# Designing a Minibinder for an Acyl Carrier Protein

How can a small protein cover a greasy patch while also satisfying the charges around it? That is the problem posed by this site on an acyl carrier protein from Actinomycetes. Its largely helical surface sets leucines and an exposed tyrosine among acidic and basic side chains, and a 69-residue minibinder meets it with helices 1 and 3. All structures and binding outcomes here come from computation, and none has been measured.

Target sequence: MTSPHTVEHTVLTVLSQILATTADDLRANPVLANYEWDSYSSLEALAQLESDLGIRFDLRAFNAASTVDDVIALAA

Starting binder: SEIEEEIKELIKELTELILTPESKDAIAPEFSYLYKEIKKLADELGDKEEYKRIEKILDSAKRFFEELN

The predicted pose of the binder on its target:
């Protein structure tokens, strides 16, 4: 099973790549609307996280996420 | 490229479609059209890594579509 630290690391890695920023920046500025977070990037992130973590997200819950912490919580 | 931009726009349309509060049957024709068009354009790119990335996106979208009521 995936540990909480592995989940956080994976989410930060995927989001930083897709949003063209760093994990440190995402920790400091976790509101996704501050980045290029739209219906394309969100589905891209969802698909990558499902693959990397071996999980299935609810699309509506994922699309409603406002912060990096919301995404981490959905992945836990 | 212009093909990559079109793929992005179609994926946005696909996402908005499956989030629309309508029945699976109501959106099925448009979902099928968008899915096939995205896959066709991804194949035309000729970039195997990009095709795999787009295919993952499409697989997730198809699962959500099939889970609709």
């Amino acid at each position: 099973m995936t540990s909480p630290h592995t989940v956080e690391h994976t989410v930060l890695t995927v989001l930083s790549q897709i949003l063209a920023t760093t994990a440190d920046d995402l920790r400091a500025n976790p509101v996704l609307a501050n980045y290029e977070w739209d219906s394309y990037s969100s589905l891209e992130a969802l698909a990558q996280l499902e693959s990397d973590l071996g999980i299935r997200f609810d699309l509506r819950a994922f699309n409603a996420a406002s912060t990096v912490d919301d995404v981490i919580a959905l992945a836990a | 490229s212009e093909i990559e931009e079109e793929i992005k726009e179609l994926i946005k349309e696909l996402t908005e479609l499956i989030l629309t509060p309508e029945s699976k049957d109501a959106i099925a024709p448009e979902f099928s059209y968008l899915y096939k068009e995205i896959k066709k354009l991804a194949d035309e790119l000729g970039d195997k890594e990009e095709y795999k990335r787009i295919e993952k996106i499409l697989d997730s979208a198809k699962r959500f579509f099939e889970e609709l009521n």

Mutations always refer to the binder, and each candidate is made from and compared with the running best.

## The two contact helices

Problem: What happens when L19K in helix 1 is combined with R53A in helix 3?

Solution: Predicted affinity is far lower. Originally, binder L19 lies against target L59, R60 and N63, while binder R53 hydrogen-bonds to target Y40 and forms a salt bridge with E44. The mutant cannot be placed reliably on the target, so its contacts are unknown, and either mutation could be responsible.

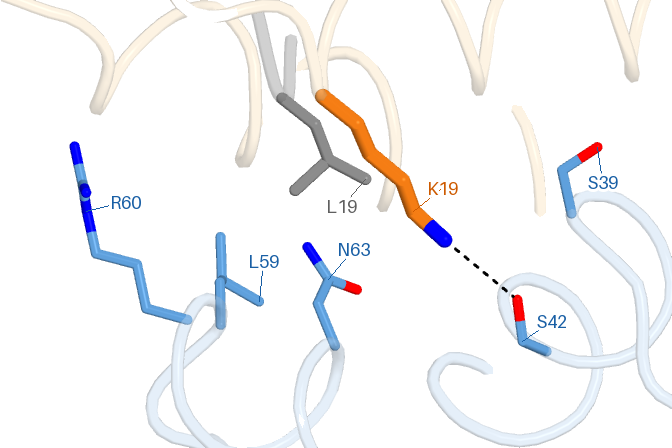
L19K is shown with target S39, L59, R60 and N63, with the old side chain gray, the new one orange and target residues blue. Each close-up shows one of several predicted models, with close polar atoms joined by dashes; the text goes by what most predictions agree on, which may be fewer bonds.

## Helix 1 beside target D38, S39 and Y40

Problem: How does K8F, in helix 1, affect the design?

Solution: It is predicted to weaken binding. Both lysine and phenylalanine rest against target Y40, so the ring finds no new partner. A flexible, polar side chain may suit this spot better.

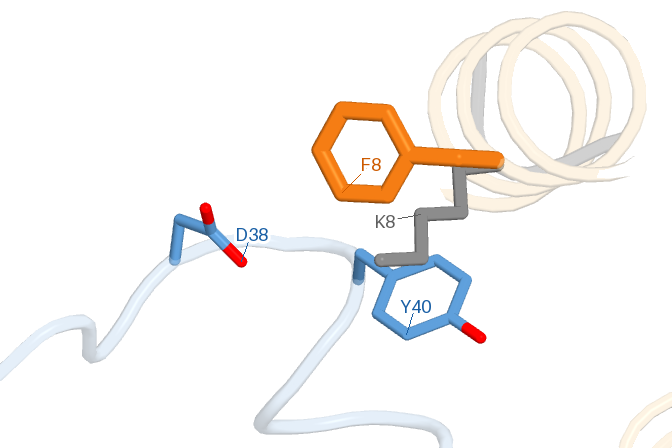
K8F is shown with target D38 and Y40.

Problem: One turn along, what does K12R do?

Solution: Predicted affinity is higher, and this candidate becomes the running best. Like lysine, arginine forms a salt bridge with target D38 and leans on Y40. The partners are unchanged, but its broad, flat guanidinium group may engage them more effectively.

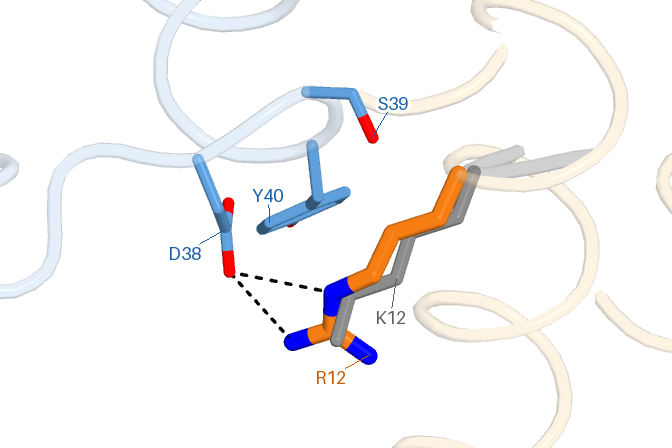
K12R is shown with target D38, S39 and Y40.

Problem: What if that position turns hydrophobic, with R12L?

Solution: Predicted affinity drops sharply, so arginine stays. Leucine touches target S39 and Y40 but cannot pair with D38. Hydrogen bonds from binder E16 to target S39 and binder R53 to target Y40 also vanish, despite a new salt bridge from binder E67 to target R56. The positive charge probably helps position this polar network.

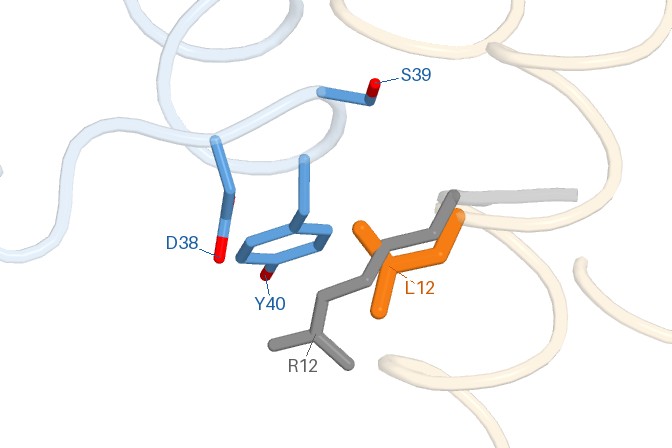
R12L is shown with target D38, S39 and Y40.

Problem: What follows from T15A, further along helix 1?

Solution: The mutation is predicted to strengthen binding and joins the running best. Alanine keeps threonine's contacts with target S39 and L43, and binder S60 gains one with target A47. Alanine favors helices, and its small size may let the binder settle closer.

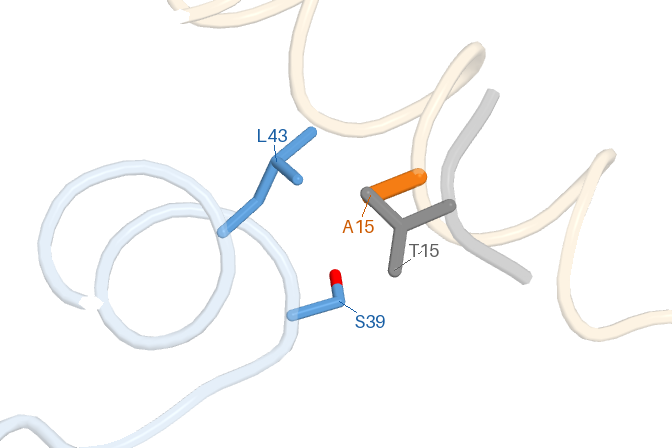
T15A is shown with target S39 and L43.

## Helix 3 along target A47 to L59

Problem: How do S60I and F64L fare together in helix 3?

Solution: Predicted affinity is much lower. Isoleucine retains serine's contact with target A47 but has no hydroxyl to hydrogen-bond with E50. Leucine still meets target L59, with less surface to offer than phenylalanine. Binder K56 also loses target S51, and binder I57 loses A47. Either mutation might disturb the seating of this helix.

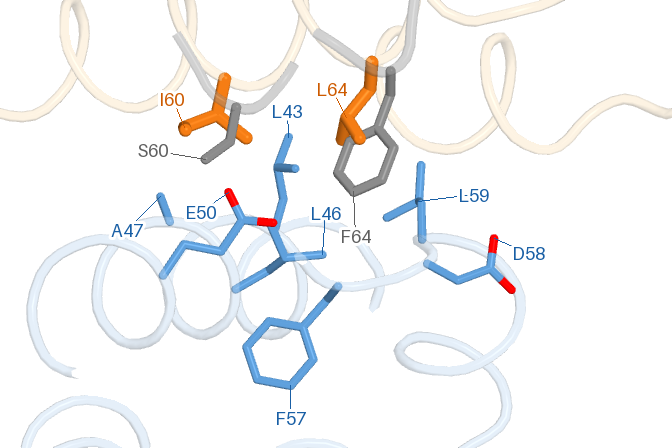
S60I and F64L are shown with target A47, E50 and L59.

Problem: What does K56R bring to the same helix?

Solution: Predicted affinity is essentially unchanged, and lysine stays. The binder trades a contact with target S51 for a hydrogen bond to Q48, apparently an even exchange.

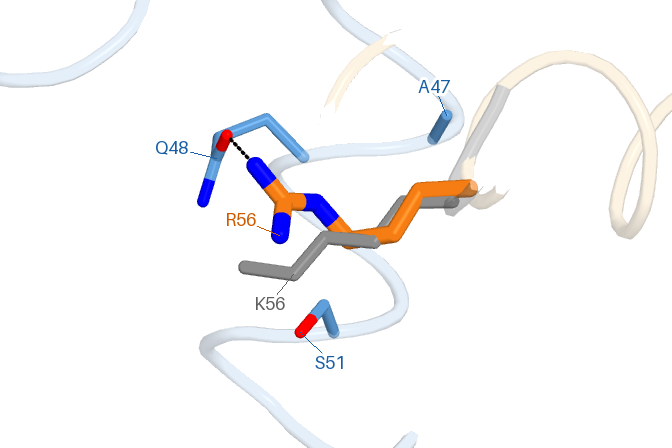
K56R is shown with target A47, Q48 and S51.

## Along the length of helix 1

Problem: Back in helix 1, what is the effect of K8Y?

Solution: It is predicted to weaken binding greatly. Tyrosine sits against target Y40, as lysine does, and its hydroxyl gains no hydrogen bond to the target. As with phenylalanine, a rigid ring may fit poorly, though the contacts do not explain the size of the loss.

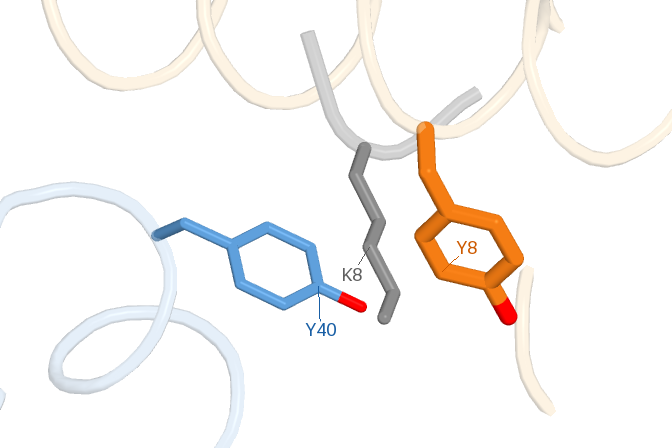
K8Y is shown with target Y40.

Problem: What happens with R12V and L19T together?

Solution: This candidate has far lower predicted affinity. Valine keeps the contact with target Y40 but gives up the D38 salt bridge. Threonine only grazes target S39, whereas leucine reaches L59 and N63. Both side chains are shorter and β-branched, which helices generally dislike, and their effects cannot be separated.

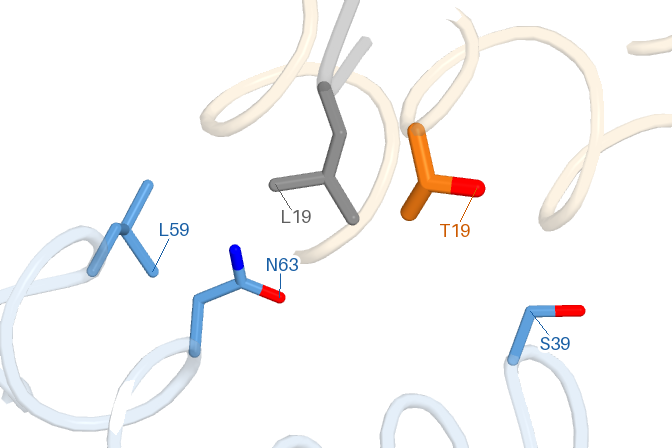
L19T is shown with target S39, L59 and N63.

Problem: How does the charge reversal K8E turn out?

Solution: Predicted affinity holds about level, so the running best stands. Glutamate lies against target Y40 just as lysine does, suggesting that this contact relies on the side chain's carbon stem more than its charge.

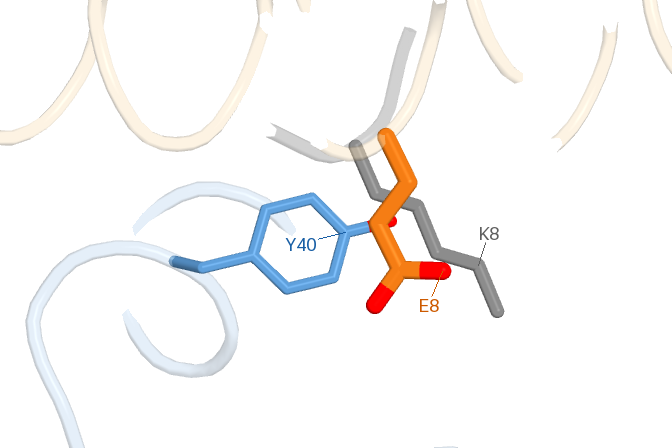
K8E is shown with target Y40.

## Helix 3 facing target L43 and R56

Problem: What comes of pairing I57M with R63A in helix 3?

Solution: The pair is predicted to strengthen binding, and both mutations are carried forward. Methionine covers the same target residues as isoleucine, L43, E44 and A47, perhaps adapting to them more easily. Binder R63 has a salt bridge to target E50 and a hydrogen bond to the F57 backbone, but also sits near the positive target R56. Alanine surrenders both bonds and barely brushes that arginine. Relief of repulsion may outweigh the losses, though neither mutation is tested alone.

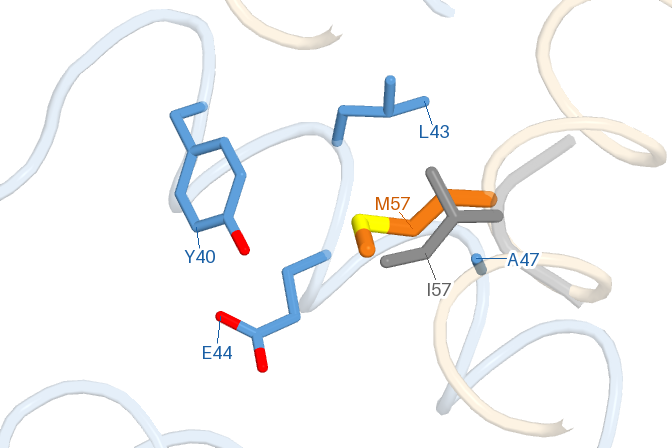
I57M is shown with target L43, E44 and A47.

## The polar margins and the patch around target L59

Problem: In helix 1, what do K8R and E16D change?

Solution: Predicted affinity hardly moves, and neither is kept. Arginine preserves the contact with target Y40, and aspartate the hydrogen bond to S39, consistent with both mutations conserving charge. New contacts from binder L19 to target S39 and binder F64 to target D58 bring no net predicted gain.

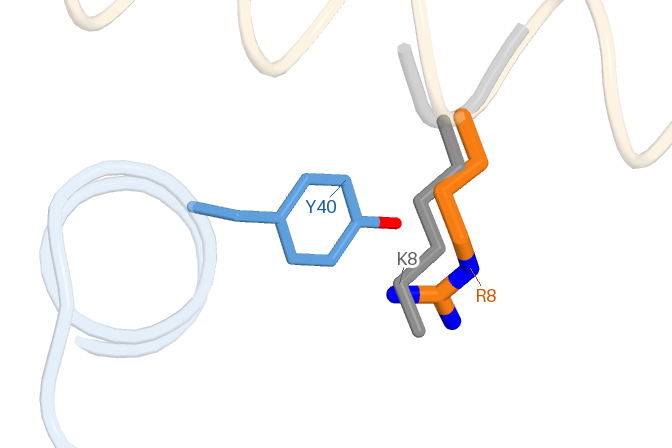
K8R is shown with target Y40.

Problem: How does helix 3 respond to K56E with F64M?

Solution: Predicted affinity falls steeply. Glutamate loses lysine's contact with target S51 and scarcely reaches A47. Methionine keeps target L59 but exchanges R60 for L46. The salt bridge from binder E67 to target R56 disappears, although binder R12 picks up target D38 and Y40. Added negative charge near an acidic surface, loss of the ring, or both could be responsible.

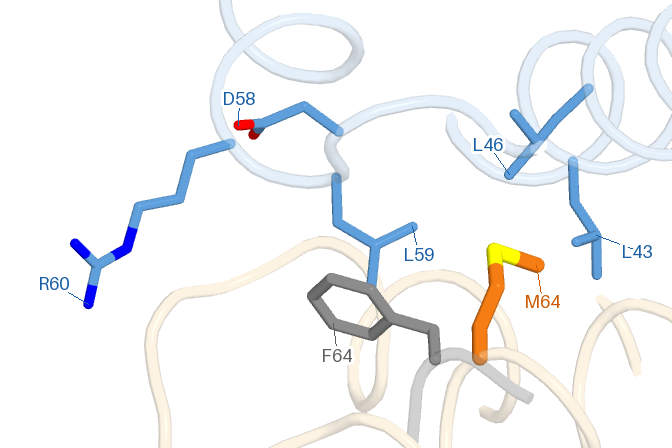
F64M is shown with target L46, L59 and R60.

Problem: Near the end of helix 3, what does E66N do?

Solution: Predicted binding is about the same, and glutamate remains. Neither side chain makes a lasting contact with the target, which probably explains the indifference. Elsewhere, binder R12 gains a contact with target Y40.

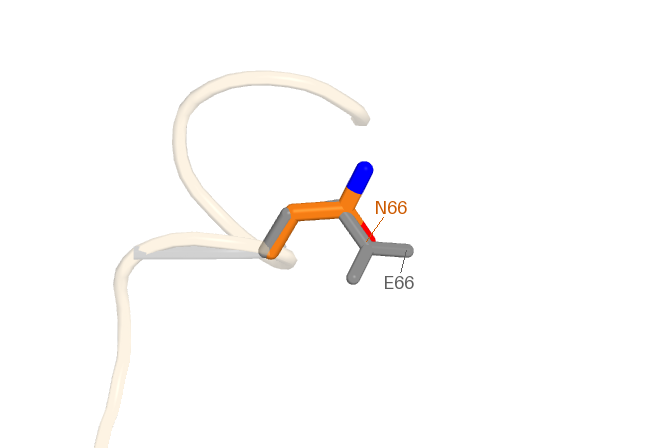
E66N is shown, with no target residue close enough to be drawn.

Problem: What results from L19Y in helix 1 with M57R in helix 3?

Solution: Together they are predicted to weaken binding substantially. Tyrosine keeps target L59 and N63, loses R60, reaches S39, and hydrogen-bonds to S42 and the L43 backbone. Arginine retains methionine's partners and hydrogen-bonds to target Y40, while binder R53 loses its own bond there. Binder R12 gains target D38 and Y40. The extra bonds may not repay the cost of burying polar groups near hydrophobic surface.

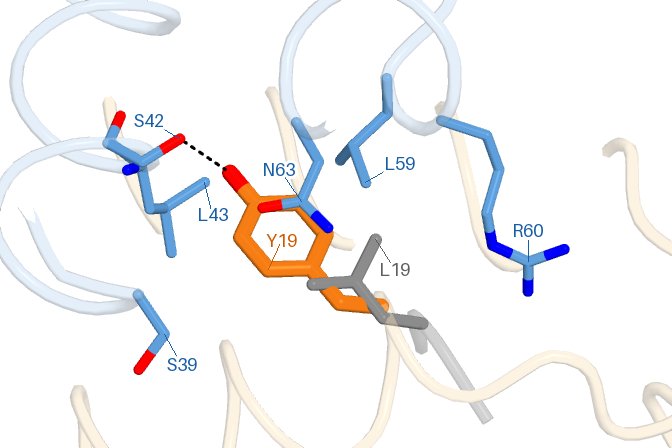
L19Y is shown with target S39, S42, L43, L59, R60 and N63.

Problem: What if helix 1 receives both I11A and L19W?

Solution: Predicted affinity is far below that of the running best. Alanine still touches target Y40, with less bulk than isoleucine. Tryptophan keeps target L59 and N63 but swaps R60 for S39. Binder R12 gains target D38 and Y40, and binder M57 also reaches Y40, yet binder E16 and E67 lose their bonds to target S39 and R56. Shrinking one side chain while enlarging another may shift the fit.

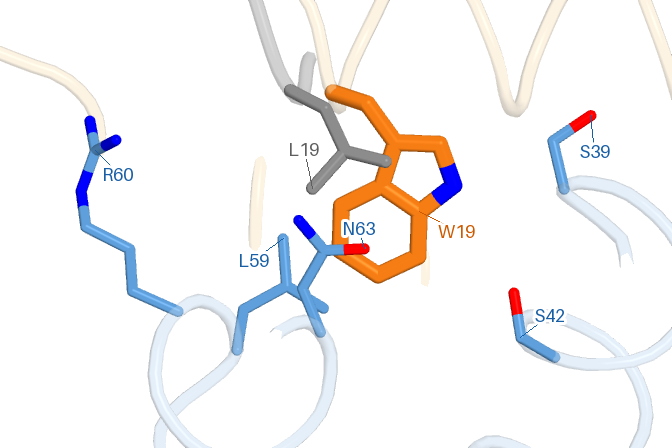
L19W is shown with target S39, L59, R60 and N63.

Problem: How do R53K and F64M perform together in helix 3?

Solution: Predicted affinity is lower. Lysine keeps the salt bridge with target E44 but loses the hydrogen bond to Y40, and methionine again trades target R60 for L46 while keeping L59. Added contacts from binder R12, E16 and M57 to target D38, S39 and Y40, respectively, do not compensate. Either mutation may account for the loss.

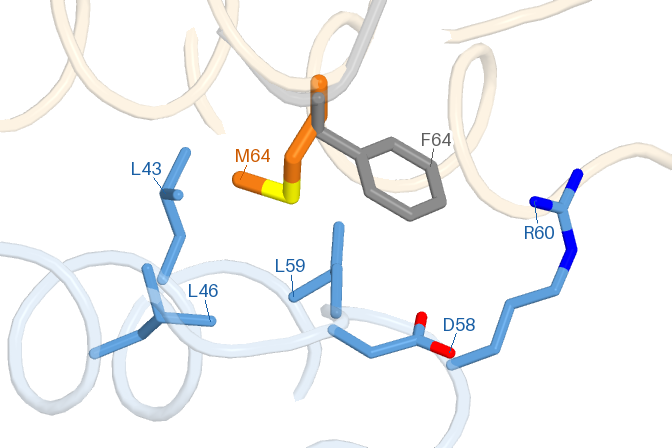
F64M is shown with target L43, L46, L59 and R60.

## The whole interface

The best design carries K12R, T15A, I57M and R63A. Its predicted affinity is far higher than the starting binder's, and its interface is modelled with confidence.

Final binder: SEIEEEIKELIRELAELILTPESKDAIAPEFSYLYKEIKKLADELGDKEEYKRIEKMLDSAKAFFEELN

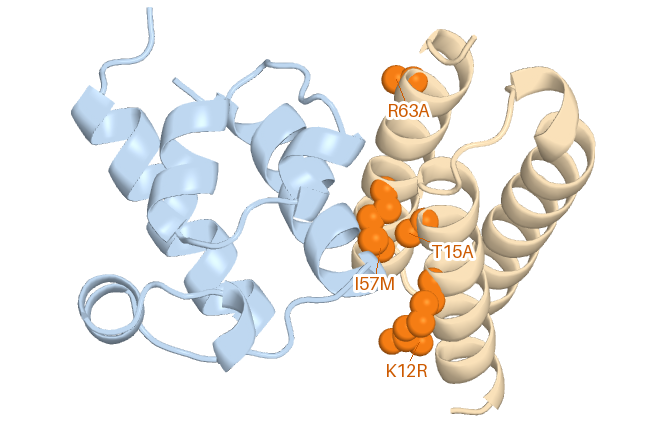
The final complex shows the target in pale blue, the binder in pale orange and the side chains that differ from the start as orange spheres.

What does this target want? The predictions favor a hydrophobic center, with binder I11 on target Y40, a small A15 against S39 and L43, and M57 across L43, E44 and A47. Binder I18, L19 and F64 gather around target L59 and R60. Every replacement of L19 or F64 comes with lower predicted affinity, though always alongside another mutation.

Around that center, they favor matched polar partners: binder E16 with target S39, binder R53 with target Y40 and E44, binder S60 with target E50, and binder E67 with target R56. Arginine is preferred at binder position 12, although its contacts with target D38 and Y40 vary between models and are not steady in the final one. Binder position 8 accepts flexible side chains of either charge, 56 accepts lysine or arginine, and 66 tolerates asparagine.

The predictions argue against aromatic rings at binder position 8, hydrophobic replacements at 12 and, more tentatively, a positive charge at 63, next to target R56.